The target was a PemK-like protein.

Target sequence: MPASGPAGRLGRRARPGSRFLPRGRGRRSGRLGGVRRGDFVTVALQGDLGKPRPALVVQADRFDTTAAVTLLPLSSALVDAPLLRLTIEPDERNGLRRSSQVMVDKPTTIAREKVGPTFGTASDTLMLAVSRALALFLGLA

Starting minibinder sequence: MLQRILAELEAIIDSIKSPDAVAGLREALVYAKEKGSRESIQEAIKLIEFTLEYIGAVSEDQRRKLREIAGKLRALL

Backbone model:
Amino acid sequence: MPASGPAGRLGRRARPGSRFLPRGRGRRSGRLGGVRRGDFVTVALQGDLGKPRPALVVQADRFDTTAAVTLLPLSSALVDAPLLRLTIEPDERNGLRRSSQVMVDKPTTIAREKVGPTFGTASDTLMLAVSRALALFLGLA
Amino acid sequence: MLQRILAELEAIIDSIKSPDAVAGLREALVYAKEKGSRESIQEAIKLIEFTLEYIGAVSEDQRRKLREIAGKLRALL
């Protein structure tokens, strides 16, 4: 792996940067700690050309040492597809500004270092709905 | 000029009552202070825009200031 550390101000040394610090398991604090199932995080998805998006971590906590994390992106462009889009209303727990939808049909796995800090958490009720929707989508129910 | 703008950004981030809600923006600030590159400035702008669009724990006065800072940062590119 080439060293990812160009310190140039020249702009000619563009690199895919790891802007987020490595994650490890810690207390709930989230500074250098890992992400947990139900966390809302900022991610840079490759298909979005590095534009940050909110996402919901759905990977079970027992898999806290994997090189990658599986999550569901959120969208504020609301669509009438109740089996594939689960609507979240903003509250203090989730930290969201606007009504958003969990995109159940787009499970996305990204490198752990591309997962930003937690900015909020999902309710238990939402996580139950997400689990049911994922099981249905993935043919497990 | 950059470091002055980043000091303004830091003051706004410090004033936000939910520090976890803007932790990603703070990471982008630290990166820009460290590197000072066009790439790091662009990342800071992206995280300001993310905060403005998705994060609810930011007051309207703080949003106005963040928009001004994003504009100042773009002017450096």
């Amino acid at each position: 792996m080439p060293a990812s550390g160009p310190a140039g101000r020249l702009g000619r040394r563009a690199r895919p940067g790891s802007r987020f610090l490595p994650r490890g398991r810690g207390r709930r604090s989230g500074r250098l700690g890992g992400v947990r199932r139900g966390d809302f995080v900022t991610v840079a998805l490759q298909g979005d050309l590095g534009k940050p998006r909110p996402a919901l971590v759905v990977q079970a906590d027992r898999f806290d040492t994997t090189a990658a994390v599986t999550l569901l992106p959120l969208s504020s462009a609301l669509v009438d597809a109740p089996l594939l889009r689960l609507t979240i209303e903003p509250d203090e727990r989730n930290g969201l500004r606007r009504s958003s939808q969990v995109m159940v049909d787009k499970p996305t796995t990204i490198a752990r270092e591309k997962v930003g800090p937690t900015f909020g958490t999902a309710s238990d009720t939402l996580m139950l709905a997400v689990s049911r929707a994922l099981a249905l989508f993935l043919g497990l129910a | 000029m950059l470091q002055r703008i980043l000091a303004e950004l830091e003051a706004i981030i410090d004033s936000i009552k939910s520090p976890d809600a803007v932790a990603g923006l703070r990471e982008a600030l630290v990166y820009a202070k460290e590197k000072g590159s066009r790439e790091s400035i662009q990342e800071a702008i992206k995280l300001i825009e993310f905060t403005l669009e998705y994060i609810g724990a930011v007051s309207e006065d703080q949003r106005r200031k963040l928009r001004e800072i994003a504009g100042k940062l773009r002017a450096l590119l």

All structures and effects described here were computed, and none was confirmed by experiment.

## Round 1: position 50

The first mutation put valine in place of Phe50, which reached from the binder's third helix to the target's Thr42, Pro52, Arg53, Pro54 and Phe119. Predicted affinity fell sharply, and the starting design remained the parent sequence. The variant could not be placed reliably on the target. Valine is probably too short to span this patch of strand and loop.

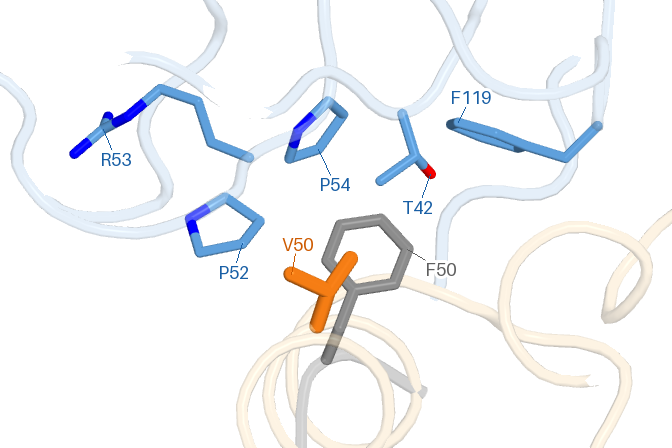
Valine (orange) in place of the binder's Phe50 (gray), with target residues Thr42, Pro52, Arg53, Pro54 and Phe119 in blue. These views use one predicted model apiece and draw its polar contacts as dashes; only those that persist from model to model count as bonds in the text.

## Round 2: position 55

Glutamate went in place of Ile55, a residue in the loop after the binder's third helix that rested against the target's Phe119. The result was a large predicted loss. No convincing complex emerged, plausibly because a carboxylate is costly to strip of water and makes a poor partner for a nonpolar ring.

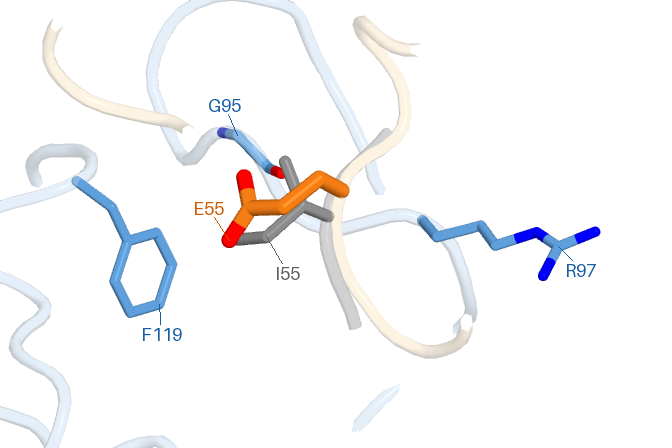
Glutamate in place of Ile55, overlaid on the parent complex near the target's Gly95, Arg97 and Phe119.

## Round 3: position 50

Leucine was tried in place of the binder's Phe50, whose ring lay against the target's Pro52, Pro54 and their neighbours. This was predicted to diminish binding severely, and the binder's placement became uncertain. Since leucine is also hydrophobic, the site seemed to need more than greasiness, perhaps the flat aromatic face that proline rings often stack against.

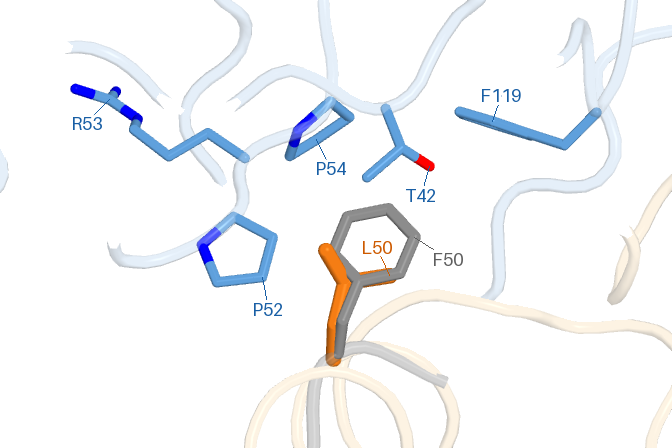
Leucine in place of Phe50, superimposed on the parent complex with the target's Pro52, Pro54 and Phe119.

## Round 4: positions 20 and 47

This round put isoleucine in place of Asp20 in the binder's second helix and methionine in place of Leu47 in its third. The aspartate had only grazed the target's Thr118 and Phe119, and the leucine had scarcely reached its Thr42 and Pro52. The pair gave a predicted gain, and both mutations entered the parent sequence.

The binder shifted, with Ile20 now against the target's Phe119 and Met47 against its Phe20, Thr42 and Pro52. A nonpolar side chain should suit Phe119 better than an acid, and methionine reaches farther than leucine, but neither mutation was tested alone.

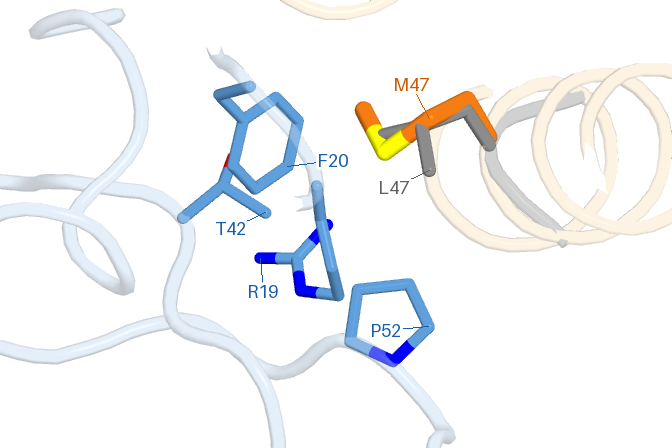
Methionine in place of Leu47, with the target's Arg19, Phe20, Thr42 and Pro52.

## Round 5: position 50

The new parent sequence received tryptophan in place of Phe50, the ring covering the target's patch around Thr42 and Pro54. A steep predicted loss followed, with no dependable arrangement of the two chains. Aromatic character alone was evidently insufficient, and the larger indole may not have fitted the space.

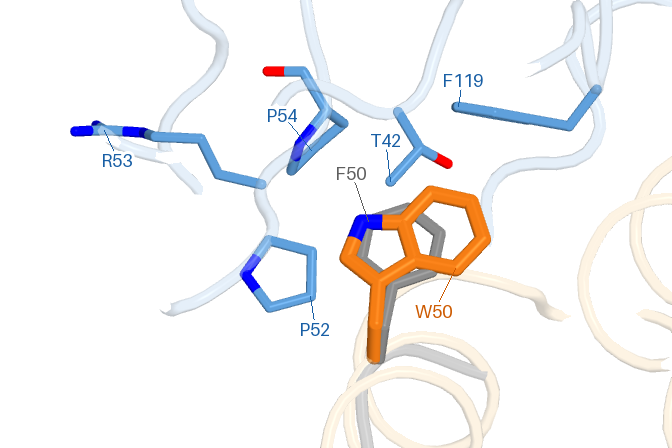
Tryptophan in place of Phe50, overlaid on the parent complex beside the target's Thr42, Pro54 and Phe119.

## Round 6: positions 60 and 63

Tryptophans went in place of Glu60 and Arg63 in the binder's fourth helix. Glu60 had formed a salt bridge with the target's Arg97, while Arg63 lay against that same arginine despite their like charges. Predicted affinity dropped a long way.

The binder moved, leaving Trp63 against the target's Arg97 and Trp60 without a lasting partner. The lost salt bridge or the added bulk could have outweighed any relief of repulsion, but the two mutations could not be judged separately.

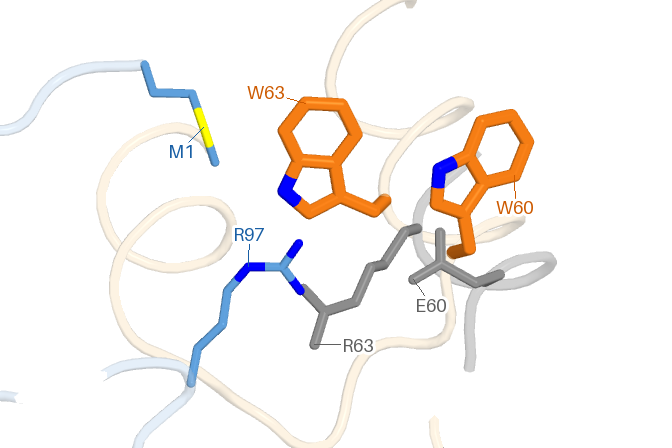
Tryptophans in place of Glu60 and Arg63, with the target's Met1 and Arg97.

## Round 7: positions 34 and 54

Tryptophan in place of the binder's Glu34 was paired with arginine in place of its Tyr54. Glu34, in the second helix, had no consistent target contact. Tyr54, in the third, leaned on the target's Pro54 and shared a backbone-to-backbone hydrogen bond with its Arg97.

Together they were predicted to diminish binding greatly, and the complex was poorly defined. Arginine would remove a ring from Pro54 and bring positive charge near the target's Arg97, a plausible cause, although the tryptophan may have contributed.

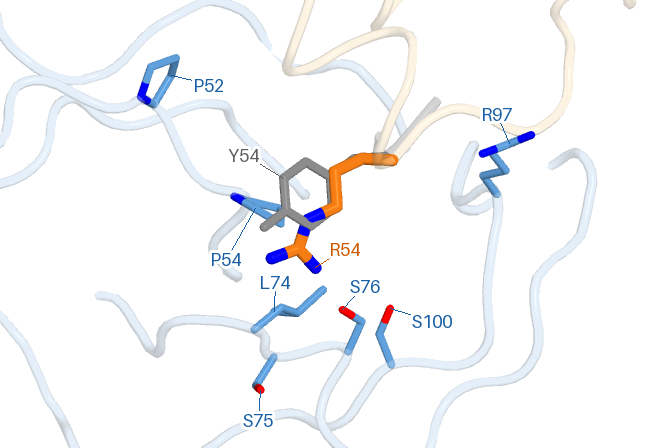
Arginine in place of Tyr54, laid over the parent complex near the target's Pro54, Ser76 and Arg97.

## Round 8: position 34

The sole mutation here was phenylalanine in place of the binder's Glu34, which had no regular partner on the target. Predicted affinity fell. The binder changed position, yet the new ring found no partner either, so the contacts did not explain the loss.

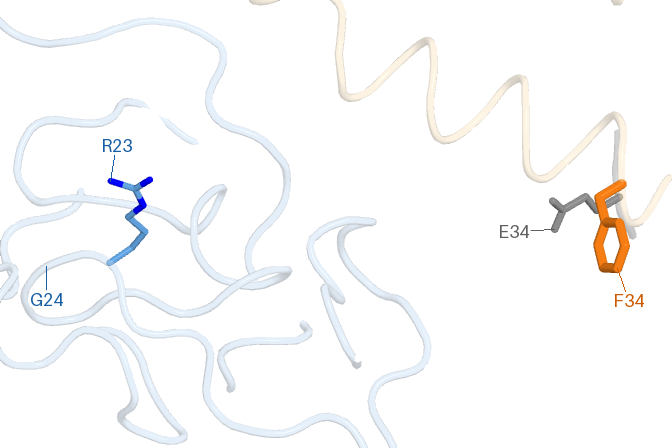
Phenylalanine in place of Glu34, with the target's Arg23 and Gly24.

## Round 9: positions 23 and 50

Tyrosines were put in place of the binder's Ala23, which met the target's Pro117 from the second helix, and Phe50, which covered the patch around the target's Pro52 and Pro54. This brought a heavy predicted loss and no trustworthy placement. A buried hydroxyl at position 50 or crowding at position 23 could each have been responsible.

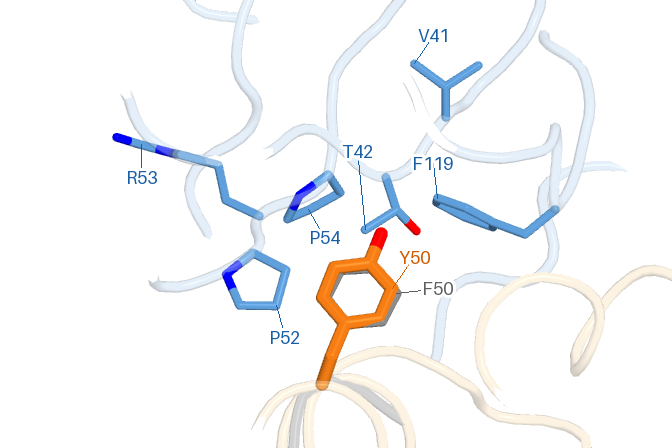
Tyrosine in place of Phe50, overlaid on the parent complex with the target's Val41, Thr42, Pro52 and Pro54.

## Round 10: position 46

Aspartate went in place of Lys46, a residue of the binder's third helix that lay against the target's Pro52. The mutation was predicted to boost binding and was carried forward.

Asp46 kept the Pro52 contact and added a salt bridge to the target's Arg19. As the binder resettled, its Glu53 gained a hydrogen bond to the target's Ser76, and its Leu52 lost a backbone hydrogen bond to the target's Arg97. Offering Arg19 an opposite charge was the likeliest source of the gain.

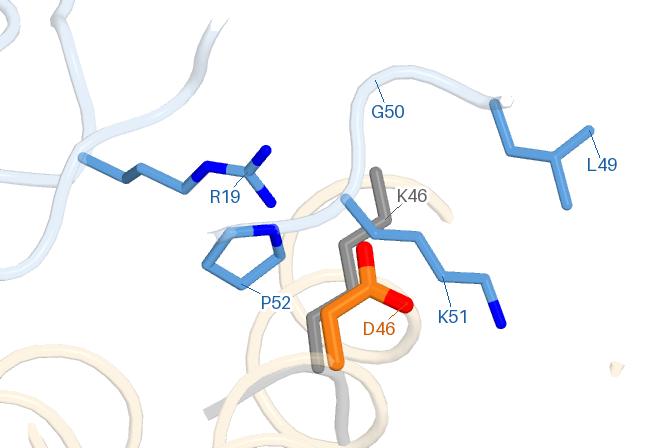
Aspartate in place of Lys46, with the target's Arg19, Lys51 and Pro52.

## Round 11: position 21

Serine was introduced in place of Ala21, which just brushed the target's Phe119 from the binder's second helix. Predicted affinity rose, and Ser21 joined the parent sequence.

The serine made only glancing contact with the target's Gly95 and Phe119, and the hydrogen bond from the binder's Glu53 to the target's Ser76 disappeared. A small polar group may suit this edge of the interface, but no new contact clearly accounted for the gain.

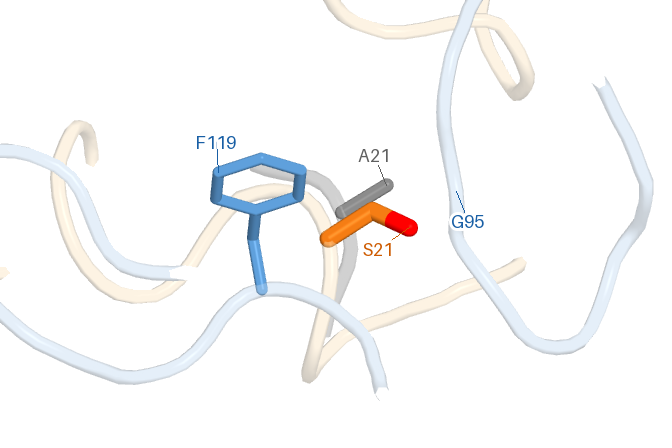
Serine in place of Ala21, beside the target's Gly95 and Phe119.

## Round 12: positions 21 and 50

The binder took tyrosine in place of Ser21 and methionine in place of Phe50. The serine had skimmed the target's Gly95 and Phe119, while the phenylalanine filled the patch around its Pro52 and Pro54. The predicted loss was large, and the chains found no well-defined fit. Added bulk at one site and a missing ring at the other were both reasonable suspects.

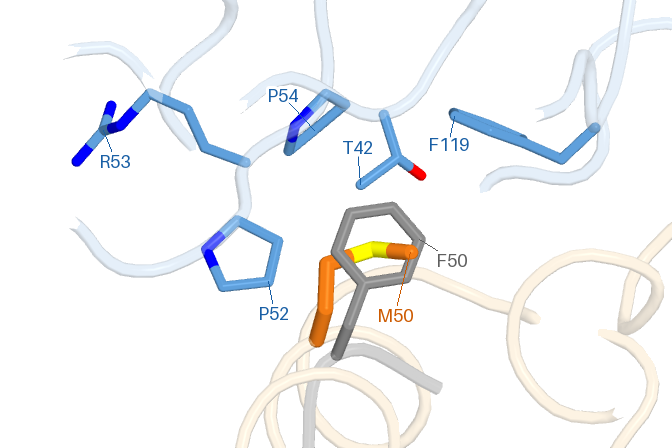
Methionine in place of Phe50, with the target's Thr42, Pro52, Arg53, Pro54 and Phe119.

## Round 13: position 50

Tryptophan in place of Phe50 was tried again, now in a binder carrying Asp46 and Ser21, where the phenyl ring still covered the same target patch. Once more, predicted affinity fell steeply. The binding geometry was unresolved, suggesting that the intervening mutations had made no room for a larger ring.

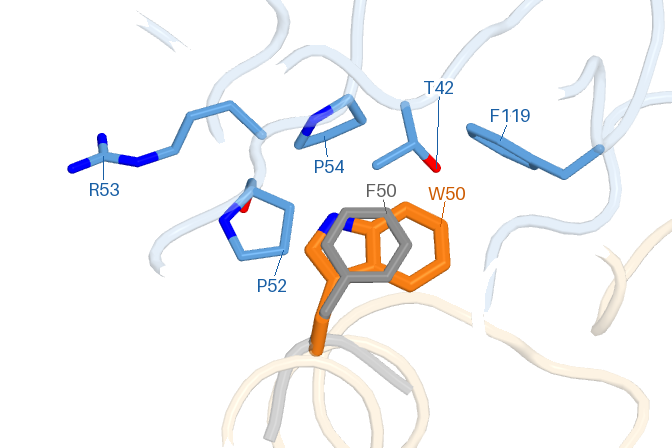
Tryptophan in place of Phe50, among the target's Thr42, Pro52, Pro54 and Phe119.

## Round 14: position 31

Arginine went in place of Tyr31 in the binder's second helix. This tyrosine had rested on the target's Arg19 in the starting design, but by now only grazed its Gly17. Predicted binding was essentially unchanged, and the parent sequence was kept. The binder shifted and Arg31 made no persistent contact, so the tyrosine had probably been contributing little at this stage.

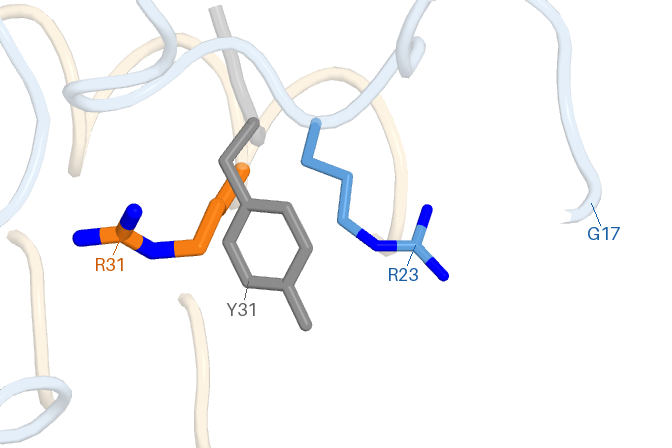
Arginine in place of Tyr31, with the target's Gly17 and Arg23.

## Round 15: position 50

Methionine was put in place of the binder's Phe50 on its own, removing the ring that touched the target's Thr42, Pro52, Arg53, Pro54 and Phe119. It was predicted to diminish binding strongly.

Met50 kept those partners except Phe119. The binder moved, bringing its Glu53 into hydrogen-bonded contact with the target's Ser76 and its Tyr54 against the target's Ser75. These additions apparently could not make up for losing a rigid ring that spanned the whole patch.

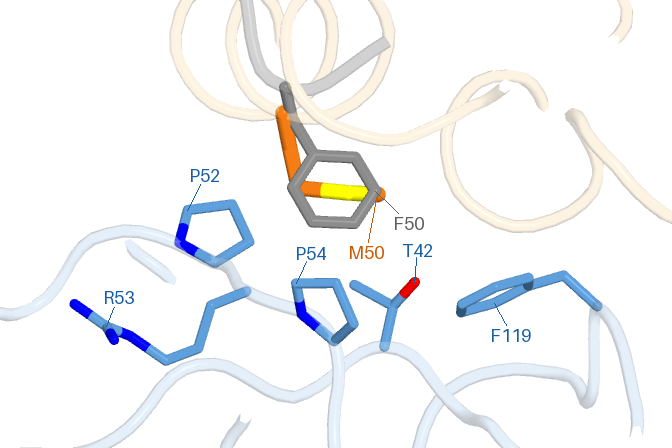
Methionine in place of Phe50, beside the target's Thr42, Pro52, Arg53, Pro54 and Phe119.

## Round 16: position 23

Glycine in place of the binder's Ala23 removed a methyl group that sat against the target's Pro117. Predicted affinity held about level, and the mutation was not retained. Gly23 hardly reached the proline, which suggested that this small contact was dispensable.

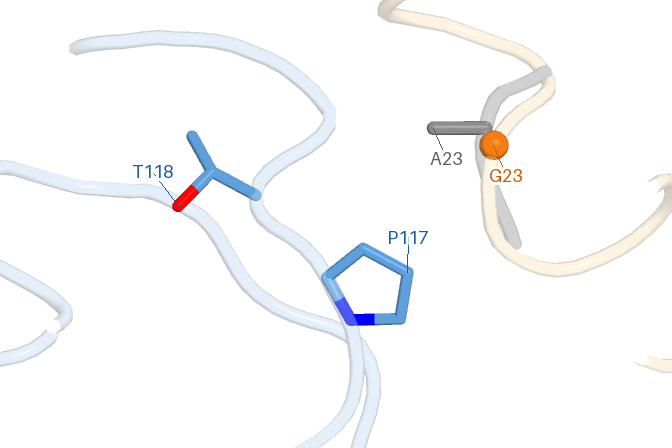
Glycine in place of Ala23, with the target's Pro117 and Thr118.

## Round 17: position 60

Proline went in place of the binder's Glu60, whose earlier salt bridge with the target's Arg97 had dwindled to a faint contact. There was no appreciable predicted gain or loss, so the parent sequence stood. Pro60 had no lasting contact with the target. There was probably little interaction left to lose, and proline is often tolerated near the start of a helix.

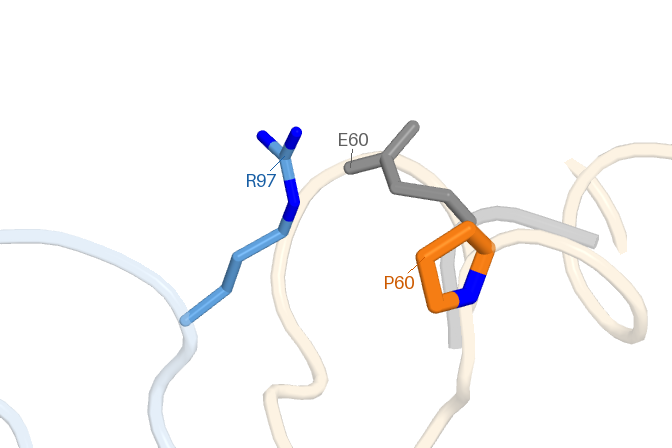
Proline in place of Glu60, with the target's Arg97.

## Round 18: position 21

Isoleucine was tried in place of the binder's Ser21, which lightly touched the target's Gly95 and Phe119. Predicted affinity plunged. The binder repositioned, with Ile21 merely brushing Phe119 and the binder's Arg67 drawn close to the like-charged Arg97 of the target. A bulky, branched residue may have disturbed a seating that alanine and serine both allowed.

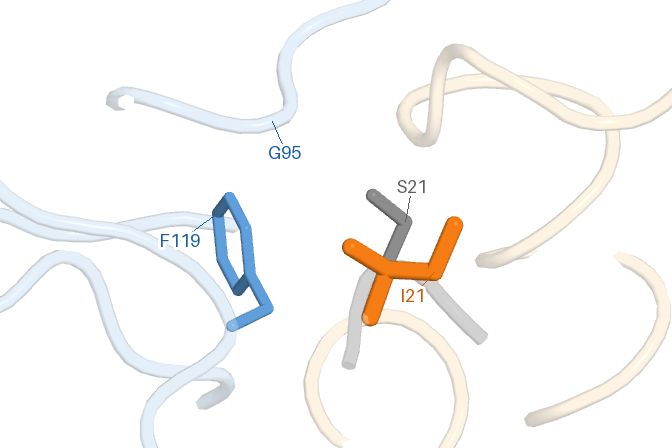
Isoleucine in place of Ser21, near the target's Gly95 and Phe119.

## The best design

The best design came from round 11, with isoleucine in place of Asp20, serine in place of Ala21, aspartate in place of Lys46 and methionine in place of Leu47. It showed a large predicted gain over the start, and its interface was modelled with confidence.

Final sequence: MLQRILAELEAIIDSIKSPISVAGLREALVYAKEKGSRESIQEAIDMIEFTLEYIGAVSEDQRRKLREIAGKLRALL

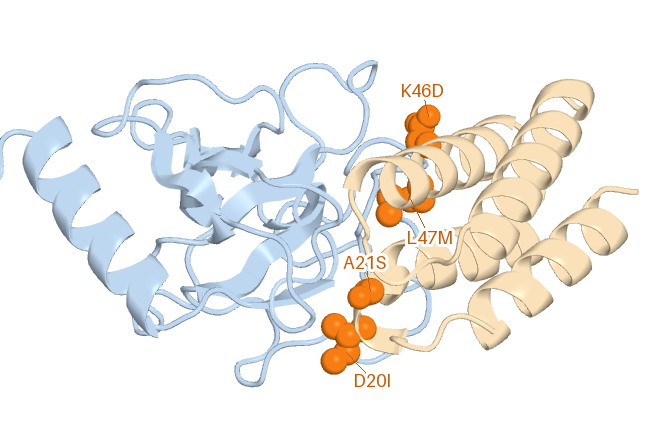
The whole final complex, with the target pale blue, the binder pale orange and the side chains that differ from the start as orange spheres.

## What the predictions favored

Above all, the predictions favored phenylalanine at binder position 50, spanning the target's Thr42, Pro52, Arg53, Pro54 and Phe119. Around it they favored nonpolar side chains: Ile55 and Ile20 against the target's Phe119, and Met47 against its Thr42 and Pro52, though Ile20 and Met47 were only tested together. The binder's Tyr54 covered the target's Pro54, while backbone hydrogen bonds tied binder residues 52, 53, 54 and 56 to the target loop bearing Gly95, Arg97 and Arg98.

Acidic side chains appeared to suit the target's basic rim. The direct evidence was Asp46, paired with the target's Arg19, and the final model also had the binder's Glu49 and Glu53 bridging to the target's Lys51 and Arg98, respectively. Binder position 21 did best small, with serine ahead of alanine, while positions 23, 31 and 60 tolerated glycine, arginine and proline, respectively.

The predictions argued against valine, leucine, methionine or tryptophan at binder position 50, an acid at 55, bulk at 21 and phenylalanine at 34. Tyrosine at 23 or 50, arginine at 54 and tryptophan at 34, 60 or 63 also looked worth avoiding, although each appeared only alongside another mutation.